The starting design is a 79-residue minibinder that rests two helices and a loop against its target, flavoredoxin from Clostridium.

Target sequence: MEGLKSNDKAMKSFHKHGGFLTCKNEENLNSMTISWGNIGVAFGKPIFIIYVRKSRFTNELIYKSGEFTISIPLNIYMKKQLGTFGSTSGRSVDKFKLTGIKSKSSKKLNTPIIEDCDAYFECKVIYKHDIIPEIMDEEISKSTYLEGDYHTVFYGEIVDYYATED

Starting binder sequence: MKKTYTKRELKELFEELFKLVLEKGTPEQIDKALEIVADIHFKYLGKGEFEGSGLVEVEIDNDDLVQQLKDLLEKVKNQ

Predicted starting complex, target first:
């Protein structure tokens, strides 16, 4: 579980400013900003848990590919890019052209990573389920799912983790 | 002066602006658009990842950020 030992800074930045969730199939590359996620151990494996609404293109892509990457800038220098990828749809706007962000090959997966970030998780989906609103705290359910559009929860085995060291 | 927007309304303004600056904006206008949208996003739309319900209302406390967005949008439209 080496990746779990040295990711404290990455996870703080991820929860505070966000990170790039990237997915790919043969025809499509998509990335979006997320900051919900959990790292822990389950099934004897290091796990990154992510939450993706059913309406998102990313949900469909991960569902089919069974892979995702998380690319995390450790400081706010990518604020414009994180804001853009968190607030717009890749279906309507070419976010890579707009921001100048590039992807590059990951080490273990077919799914690429986002260039110039500081920490990277490469994940294979081993389990998934949809949020069941009937068993959720009512106040949280109302605030999160007023329109429906529930999240799918993806459990990704971390097959590689690396960070840029200074 | 509108003080309350839904998240959906703000996202629609962002997409309209981005489409126009990609089509006919200068590099400076593209950069300004990215800056304005990021400022609104992190100040009012929360912590990025939620992409929350489009019906959630956000109160803009007479901040000129949305006005800057509209001014830039109008400027690029007239180019």
């Amino acid at each position: 579980m080496e990746g779990l030992k040295s990711n404290d800074k990455a996870m703080k930045s991820f929860h505070k400013h966000g990170g790039f969730l990237t997915c790919k199939n043969e025809e499509n590359l998509n990335s979006m900003t997320i900051s919900w996620g959990n790292i822990g151990v389950a099934f004897g494996k290091p796990i990154f848990i992510i939450y993706v609404r059913k309406s998102r293109f990313t949900n469909e892509l991960i569902y089919k590919s069974g892979e995702f990457t998380i690319s995390i800038p450790l400081n706010i220098y990518m604020k414009k890019q994180l804001g853009t990828f968190g607030s717009t749809s890749g279906r309507s706007v070419d976010k890579f052209k707009l921001t100048g962000i590039k992807s590059k090959s990951s080490k273990k997966l077919n799914t690429p990573i986002i260039e110039d970030c500081d920490a990277y998780f490469e994940c294979k989906v081993i389990y998934k389920h949809d949020i069941i609103p009937e068993i959720m705290d009512e106040e949280i359910s109302k605030s999160t799912y007023l329109e429906g559009d529930y999240h799918t929860v993806f459990y990704g085995e971390i097959v590689d983790y690396y960070a840029t060291e200074d | 002066m509108k003080k309350t927007y839904t998240k959906r309304e703000l996202k629609e303004l962002f997409e309209e602006l981005f489409k126009l600056v990609l089509e006919k904006g200068t590099p400076e206008q593209i950069d300004k658009a990215l800056e304005i949208v990021a400022d609104i996003h992190f100040k009012y739309l929360g912590k990025g990842e939620f992409e929350g319900s489009g019906l959630v209302e956000v109160e803009i406390d007479n901040d000129d950020l949305v006005q800057q967005l509209k001014d830039l949008l109008e400027k690029v439209k007239n180019q």

On the binder's first helix, Phe14, Phe18 and Leu22 cover a target surface that includes Ser87, Val93 and Leu98. On the second, Asp31 and Asp39 form salt bridges with target Lys80 and Lys79, while His41 and Phe42 lie over target Gly83. The loop then runs past target Trp36, Arg56 and Glu147. All structures here are computed, and every effect on binding comes from a calculated score rather than an experiment.

The first variant puts proline in place of Lys47 in the binder's loop, and is predicted to improve binding. The lysine only grazes target Ser35, whereas proline nestles against Lys16, His17 and Ser35. Binder Phe42 also gains contact with target His17. Proline restricts the backbone, so it may hold the loop in a shape that suits this patch. This becomes the working design.

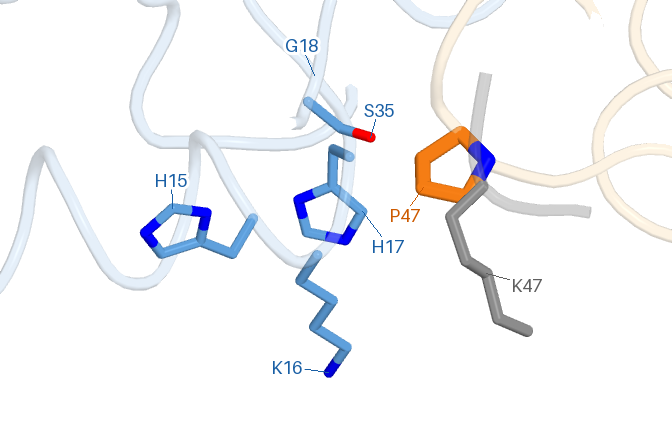
Proline in place of Lys47 near target Lys16, His17 and Ser35, with the old side chain gray, the new one orange and target residues blue. These views use one predicted model apiece and draw its polar contacts as dashes; a bond that most other predictions lack is treated as absent in the text.

Asparagine in place of Lys11, aspartate in place of Ala38 and tryptophan in place of Glu49 are together predicted to impair binding severely. The model finds no reliable pose, so the new contacts are unknown. Tryptophan cannot keep Glu49's salt bridge to target Arg56, and a charge may fit poorly where the small Ala38 meets target Lys79, but neither effect is isolated.

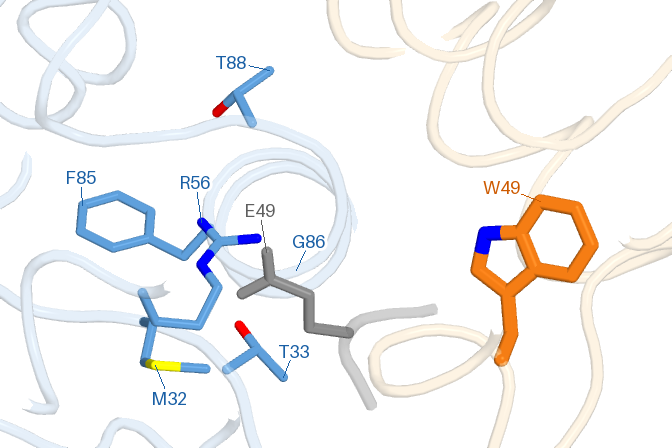
Tryptophan in place of Glu49, overlaid on the earlier pose near target Met32, Thr33 and Arg56.

A variant with tryptophan in place of both Phe42 and Glu49, plus valine in place of Phe50, is inferior by the score. Trp42 keeps target His17 and Lys79 but gives up Leu82 and Gly83, and binder Asp39 loses its salt bridge. Trp49 lies against target Gly86 and Ser87 instead of pairing with Arg56. Val50 adds a backbone hydrogen bond to that arginine, apparently too little compensation.

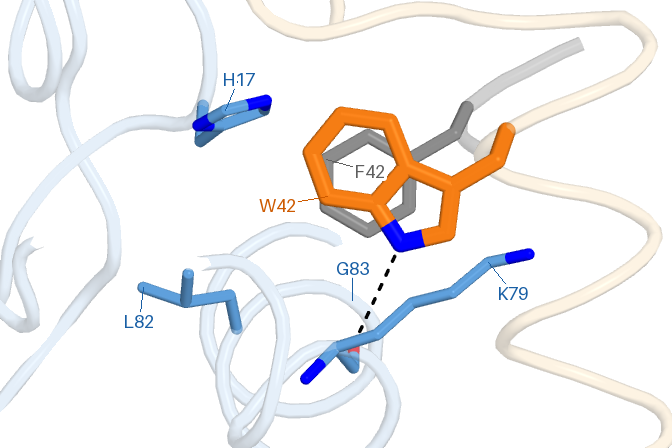
Tryptophan in place of Phe42, with target His17, Lys79, Leu82 and Gly83.

With glutamine in place of both His41 and Phe42, and tyrosine in place of Glu51, the design is far less likely to bind, by the model. Gln41 hardly reaches target Gly83 and Gly86, and Gln42 retains only Lys79 of the phenylalanine's target partners. Tyr51 does settle against target Trp36, so the likelier cost is the loss of ring packing on the second helix.

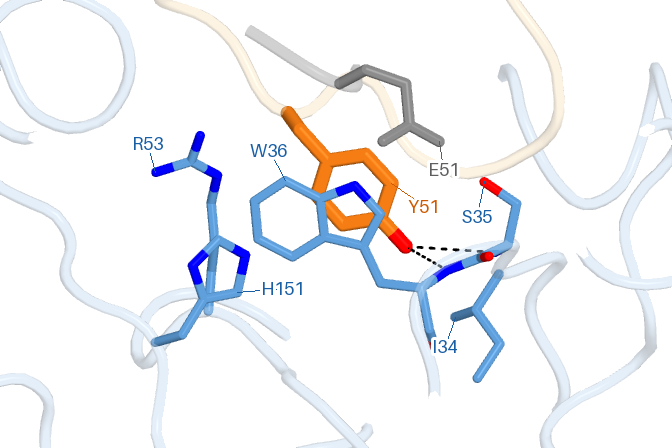
Tyrosine in place of Glu51, near target Ser35, Trp36 and Arg53.

Histidine in place of Arg8, on the first helix, leaves predicted binding essentially unchanged. A hydrogen bond replaces the salt bridge to target Glu147, and the loop drops hydrogen bonds to target Thr33 and Glu147. This particular salt bridge therefore seems dispensable, although the working design keeps its arginine.

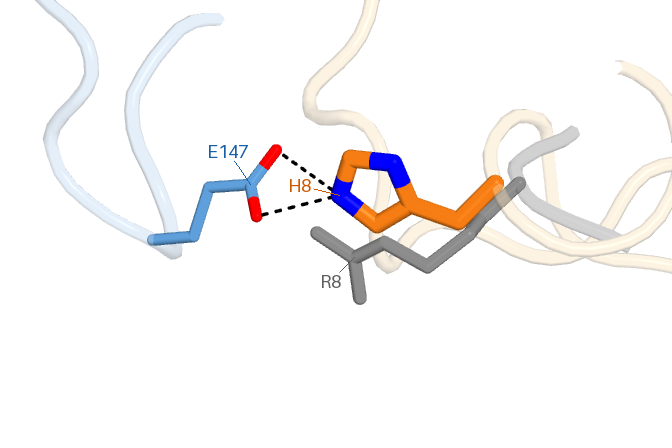
Histidine in place of Arg8, beside target Glu147.

The next variant has isoleucine in place of Leu34, lysine in place of both His41 and Pro47, and alanine in place of Leu69. It is predicted to destabilize the complex greatly. Ile34 loses target Thr84, Lys41 loses target Gly83, and Lys47 no longer rests on target Ser35. Undoing the proline presumably contributes, given its effect alone. Position 69, on the third helix, has no lasting target contact with either side chain.

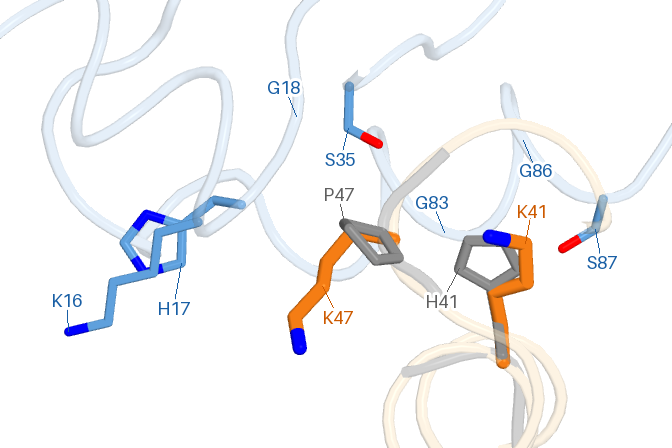
Lysine in place of Pro47 and His41, near target Lys16, His17, Gly83 and Gly86.

Serine in place of Asp31, combined with tyrosine in place of each of Pro47, Gly48 and Glu51, is far inferior by the score. No trustworthy pose emerges. Serine removes the charge that pairs with target Lys80. In the loop, proline and glycine both have unusual backbone preferences, and bulky tyrosines may be unable to reproduce their path along target Ser35.

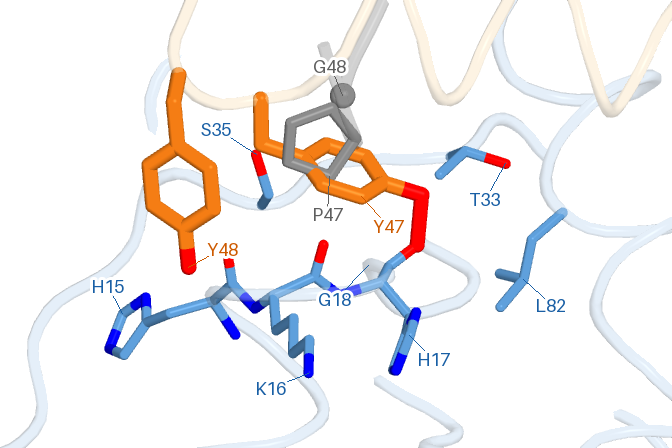
Tyrosine in place of Pro47 and Gly48, with target Lys16, His17 and Ser35.

Putting lysine in place of Arg8, leucine in place of Ser53 and tyrosine in place of Leu55 is predicted to diminish binding. Positions 8 and 53 both let go of target Glu147, although Tyr55 hydrogen-bonds to its backbone and Leu53 meets target Arg53. Binder Glu49 also loses its backbone bond to target Thr33. Similar losses are tolerated with histidine at position 8, so the contacts do not clearly explain the decline.

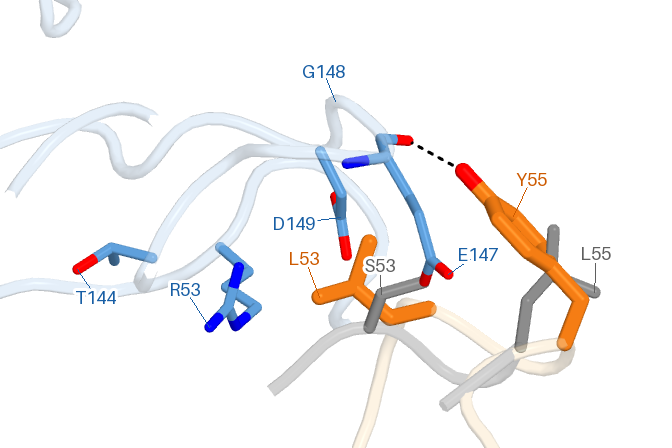
Leucine in place of Ser53 and tyrosine in place of Leu55 near target Arg53 and Glu147, with the old binder overlaid on the new pose.

Another variant carries leucine in place of both Lys11 and Phe18, glutamate in place of Gly52 and threonine in place of Ser53. By the model, it is less likely to bind. Phe18 spans target Thr84, Thr88, Val93 and Leu98, but the smaller leucine reaches only Leu98, and binder Glu15 loses its hold on target Thr88 and Ser89. These losses may outweigh both relief of the repulsion between Lys11 and target Arg56 and Thr53's new backbone bond to target Ser143.

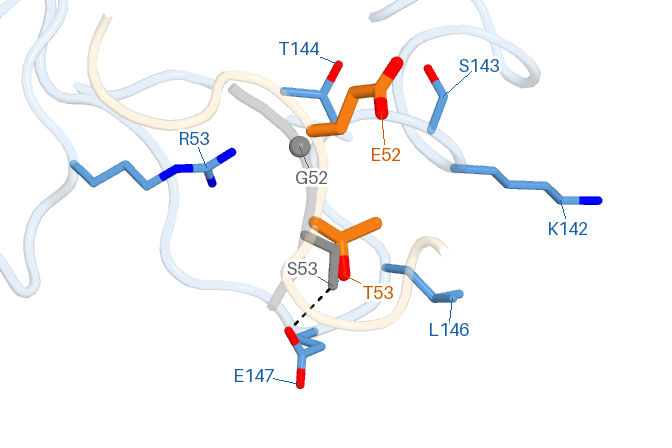
Threonine in place of Ser53 and glutamate in place of Gly52, near target Arg53, Ser143 and Glu147.

Asparagine in place of His41, with nothing else changed, is predicted to impair binding sharply. The amide hydrogen-bonds to the backbone of target Gly83, but the ring's packing over Gly83 and Gly86 is gone, and binder Phe42, Glu49 and Ser53 also shed contacts. Glycines leave a helix surface exposed, and this one appears to reward coverage by a flat ring more than a hydrogen bond.

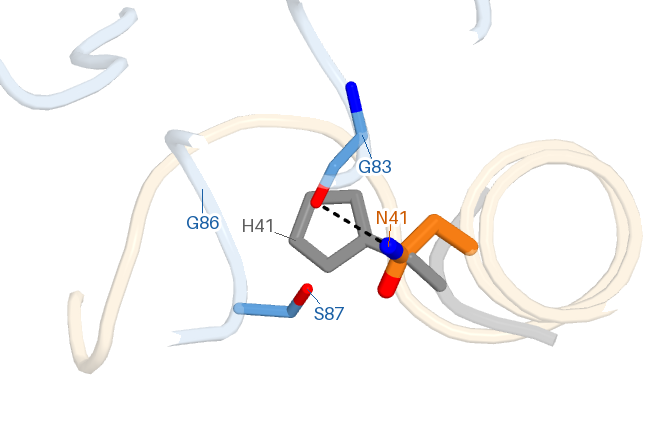
Asparagine in place of His41, with target Gly83, Gly86 and Ser87.

Tyrosine in place of His41, leucine in place of Glu51 and aspartate in place of Asn62 are together predicted to boost binding. Tyr41 covers both target glycines and extends to Ser87, consistent with a preference for a ring. Leu51 trades a hydrogen bond with target Ser35 for packing against Arg56, while binder Glu49 loses contacts and position 62 stays off the interface. The credit cannot be assigned to any one substitution, and all three enter the working design.

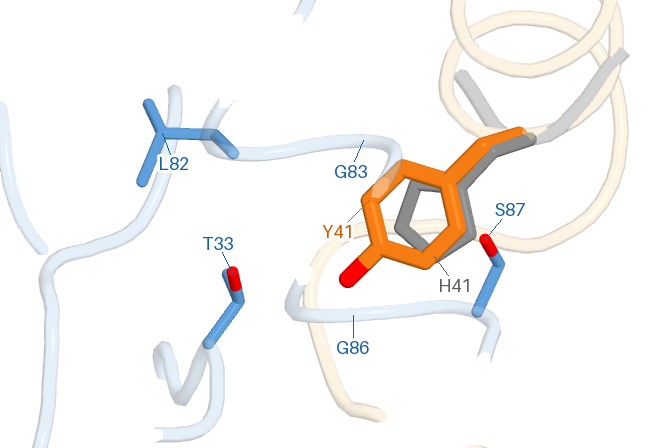
Tyrosine in place of His41, with target Gly83, Gly86 and Ser87.

With glutamine in place of both Asp39 and Pro47, and asparagine in place of Tyr41, the variant is far inferior by the score. The model cannot place it with confidence. Asparagine at 41 is already unfavorable alone, and removing the proline and the charge that pairs with target Lys79 plausibly adds to the damage.

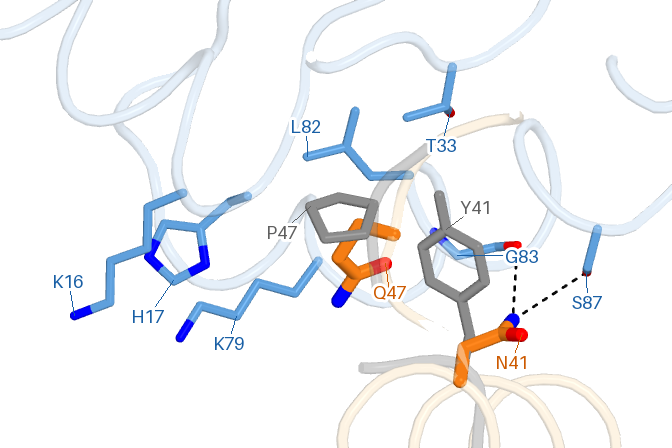
Glutamine in place of Pro47 and asparagine in place of Tyr41, near target His17, Lys79 and Gly83.

Next come isoleucine in place of Val37, aspartate in place of both Glu49 and Leu55, and glutamate in place of Val56. The set is predicted to stabilize the complex. In the working design Glu49 only brushes target Trp36 and Arg53. The shorter Asp49 sits against Trp36, forms a salt bridge with Arg53 and hydrogen-bonds to target His151. Ile37 and Glu56 make marginal contact, and Asp55 brings a like charge near target Glu147, so Asp49 is the likeliest contributor, though it is not tested alone. All four are carried forward.

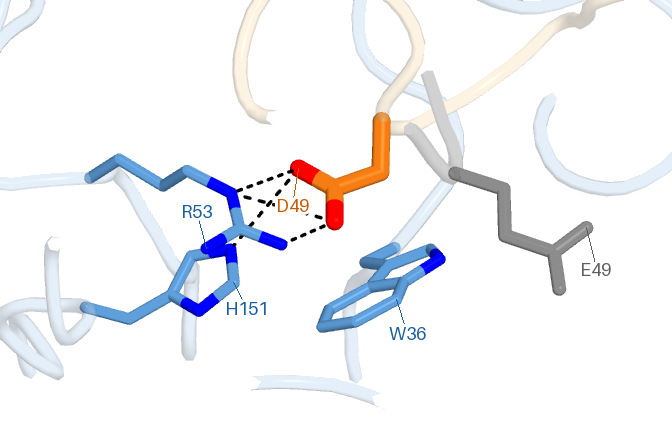
Aspartate in place of Glu49, with target Trp36, Arg53 and His151.

Proline in place of Phe50 is predicted to diminish binding greatly. The phenylalanine leans on target Ser87, whereas proline merely skims Arg56 and Gly86. Its neighbors suffer too: Asp49 loses target His151, and Leu51 loses target Arg56 and Gly86. The backbone restriction that seems useful at 47 probably distorts this part of the loop.

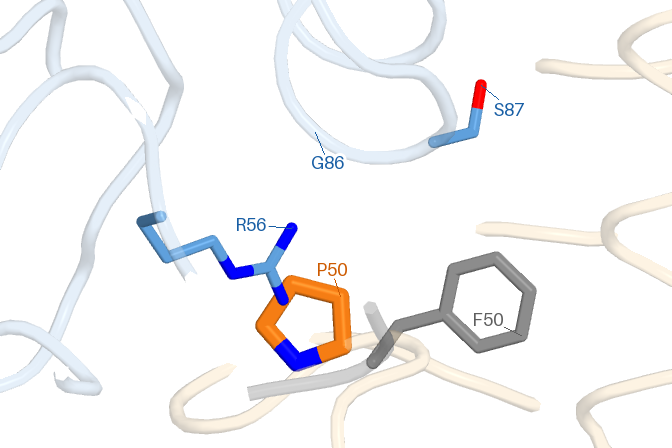
Proline in place of Phe50, near target Arg56, Gly86 and Ser87.

A variant with histidine in place of Pro47, leucine in place of Gly48 and tryptophan in place of both Asp49 and Leu51 is much less likely to bind, by the model. None of the new residues makes more than glancing contact, and binder Gly54 and Asp55 lose their backbone bonds to target Glu147. The loop seems unable to seat so much added bulk.

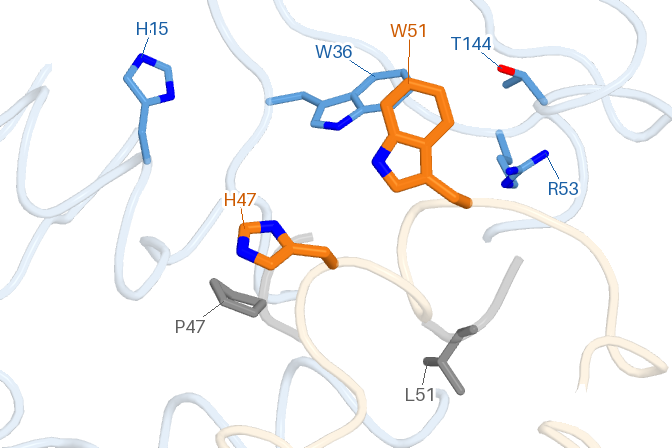
Tryptophan in place of Leu51 and histidine in place of Pro47 near target His15, Trp36 and Arg53, with the old binder overlaid on the new pose.

Histidine in place of Glu15, tryptophan in place of Pro47 and lysine in place of Asp55 are predicted to destabilize the complex severely. His15 touches target Ser92 but lacks the hydrogen bond to Thr88. Trp47 gives up proline's packing for a backbone bond to target Trp36, and binder Gly48 and Asp49 lose contacts. Lys55 removes the like-charge pairing with target Glu147 but also loses the backbone bond there, so any electrostatic benefit appears to be outweighed.

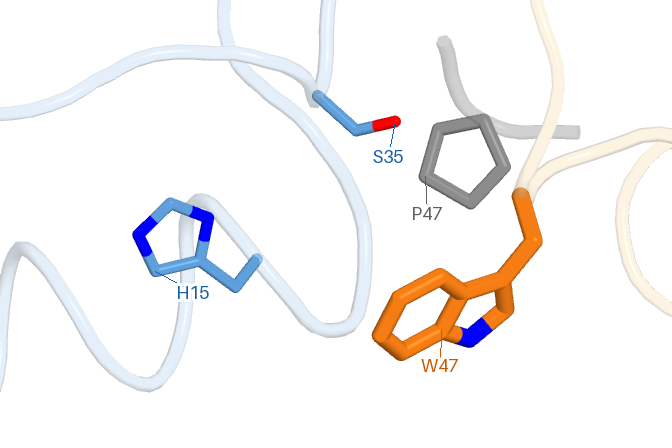
Tryptophan in place of Pro47 near target His15 and Ser35, with the old binder overlaid on the new pose.

The best design overall carries Ile37, Tyr41, Pro47, Asp49, Leu51, Asp55, Glu56 and Asp62. It is far superior to the start by the score, and its interface is predicted with confidence.

Its sequence is: MKKTYTKRELKELFEELFKLVLEKGTPEQIDKALEIIADIYFKYLGPGDFLGSGDEEVEIDDDDLVQQLKDLLEKVKNQ

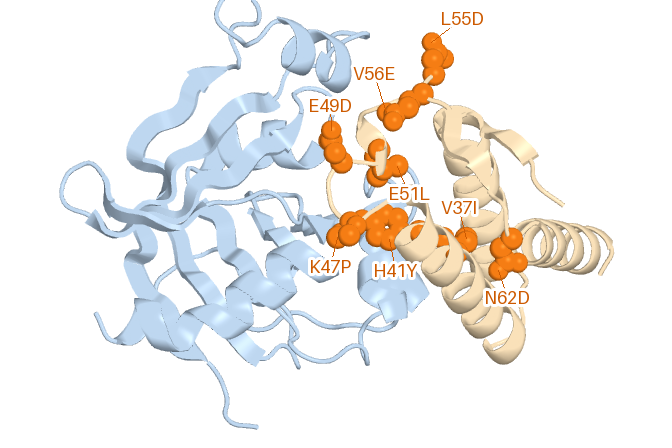
The whole final complex, with the target pale blue, the binder pale orange and side chains that differ from the start as orange spheres.

Against this target, the predictions favor helices that combine nonpolar packing with acidic partners for lysines. Binder Phe18, Leu22 and Leu34 cover the patch around target Leu98, while Asp31 and Asp39 pair with target Lys80 and Lys79. Position 41 does best with an aromatic ring over target Gly83 and Gly86, alongside phenylalanine at 42.

In the binder's loop, they favor proline at 47 against target His17, glycine at 48, a short acid at 49 facing target Arg53 and His151, and phenylalanine and leucine at 50 and 51 near target Ser87. They disfavor flexible polar replacements for the ring at 41, proline at 50, and bulky residues at 47 through 49. Single substitutions support the preferences at 41, 47 and 50; the rest are inferred from contacts and combined changes, and deserve more caution.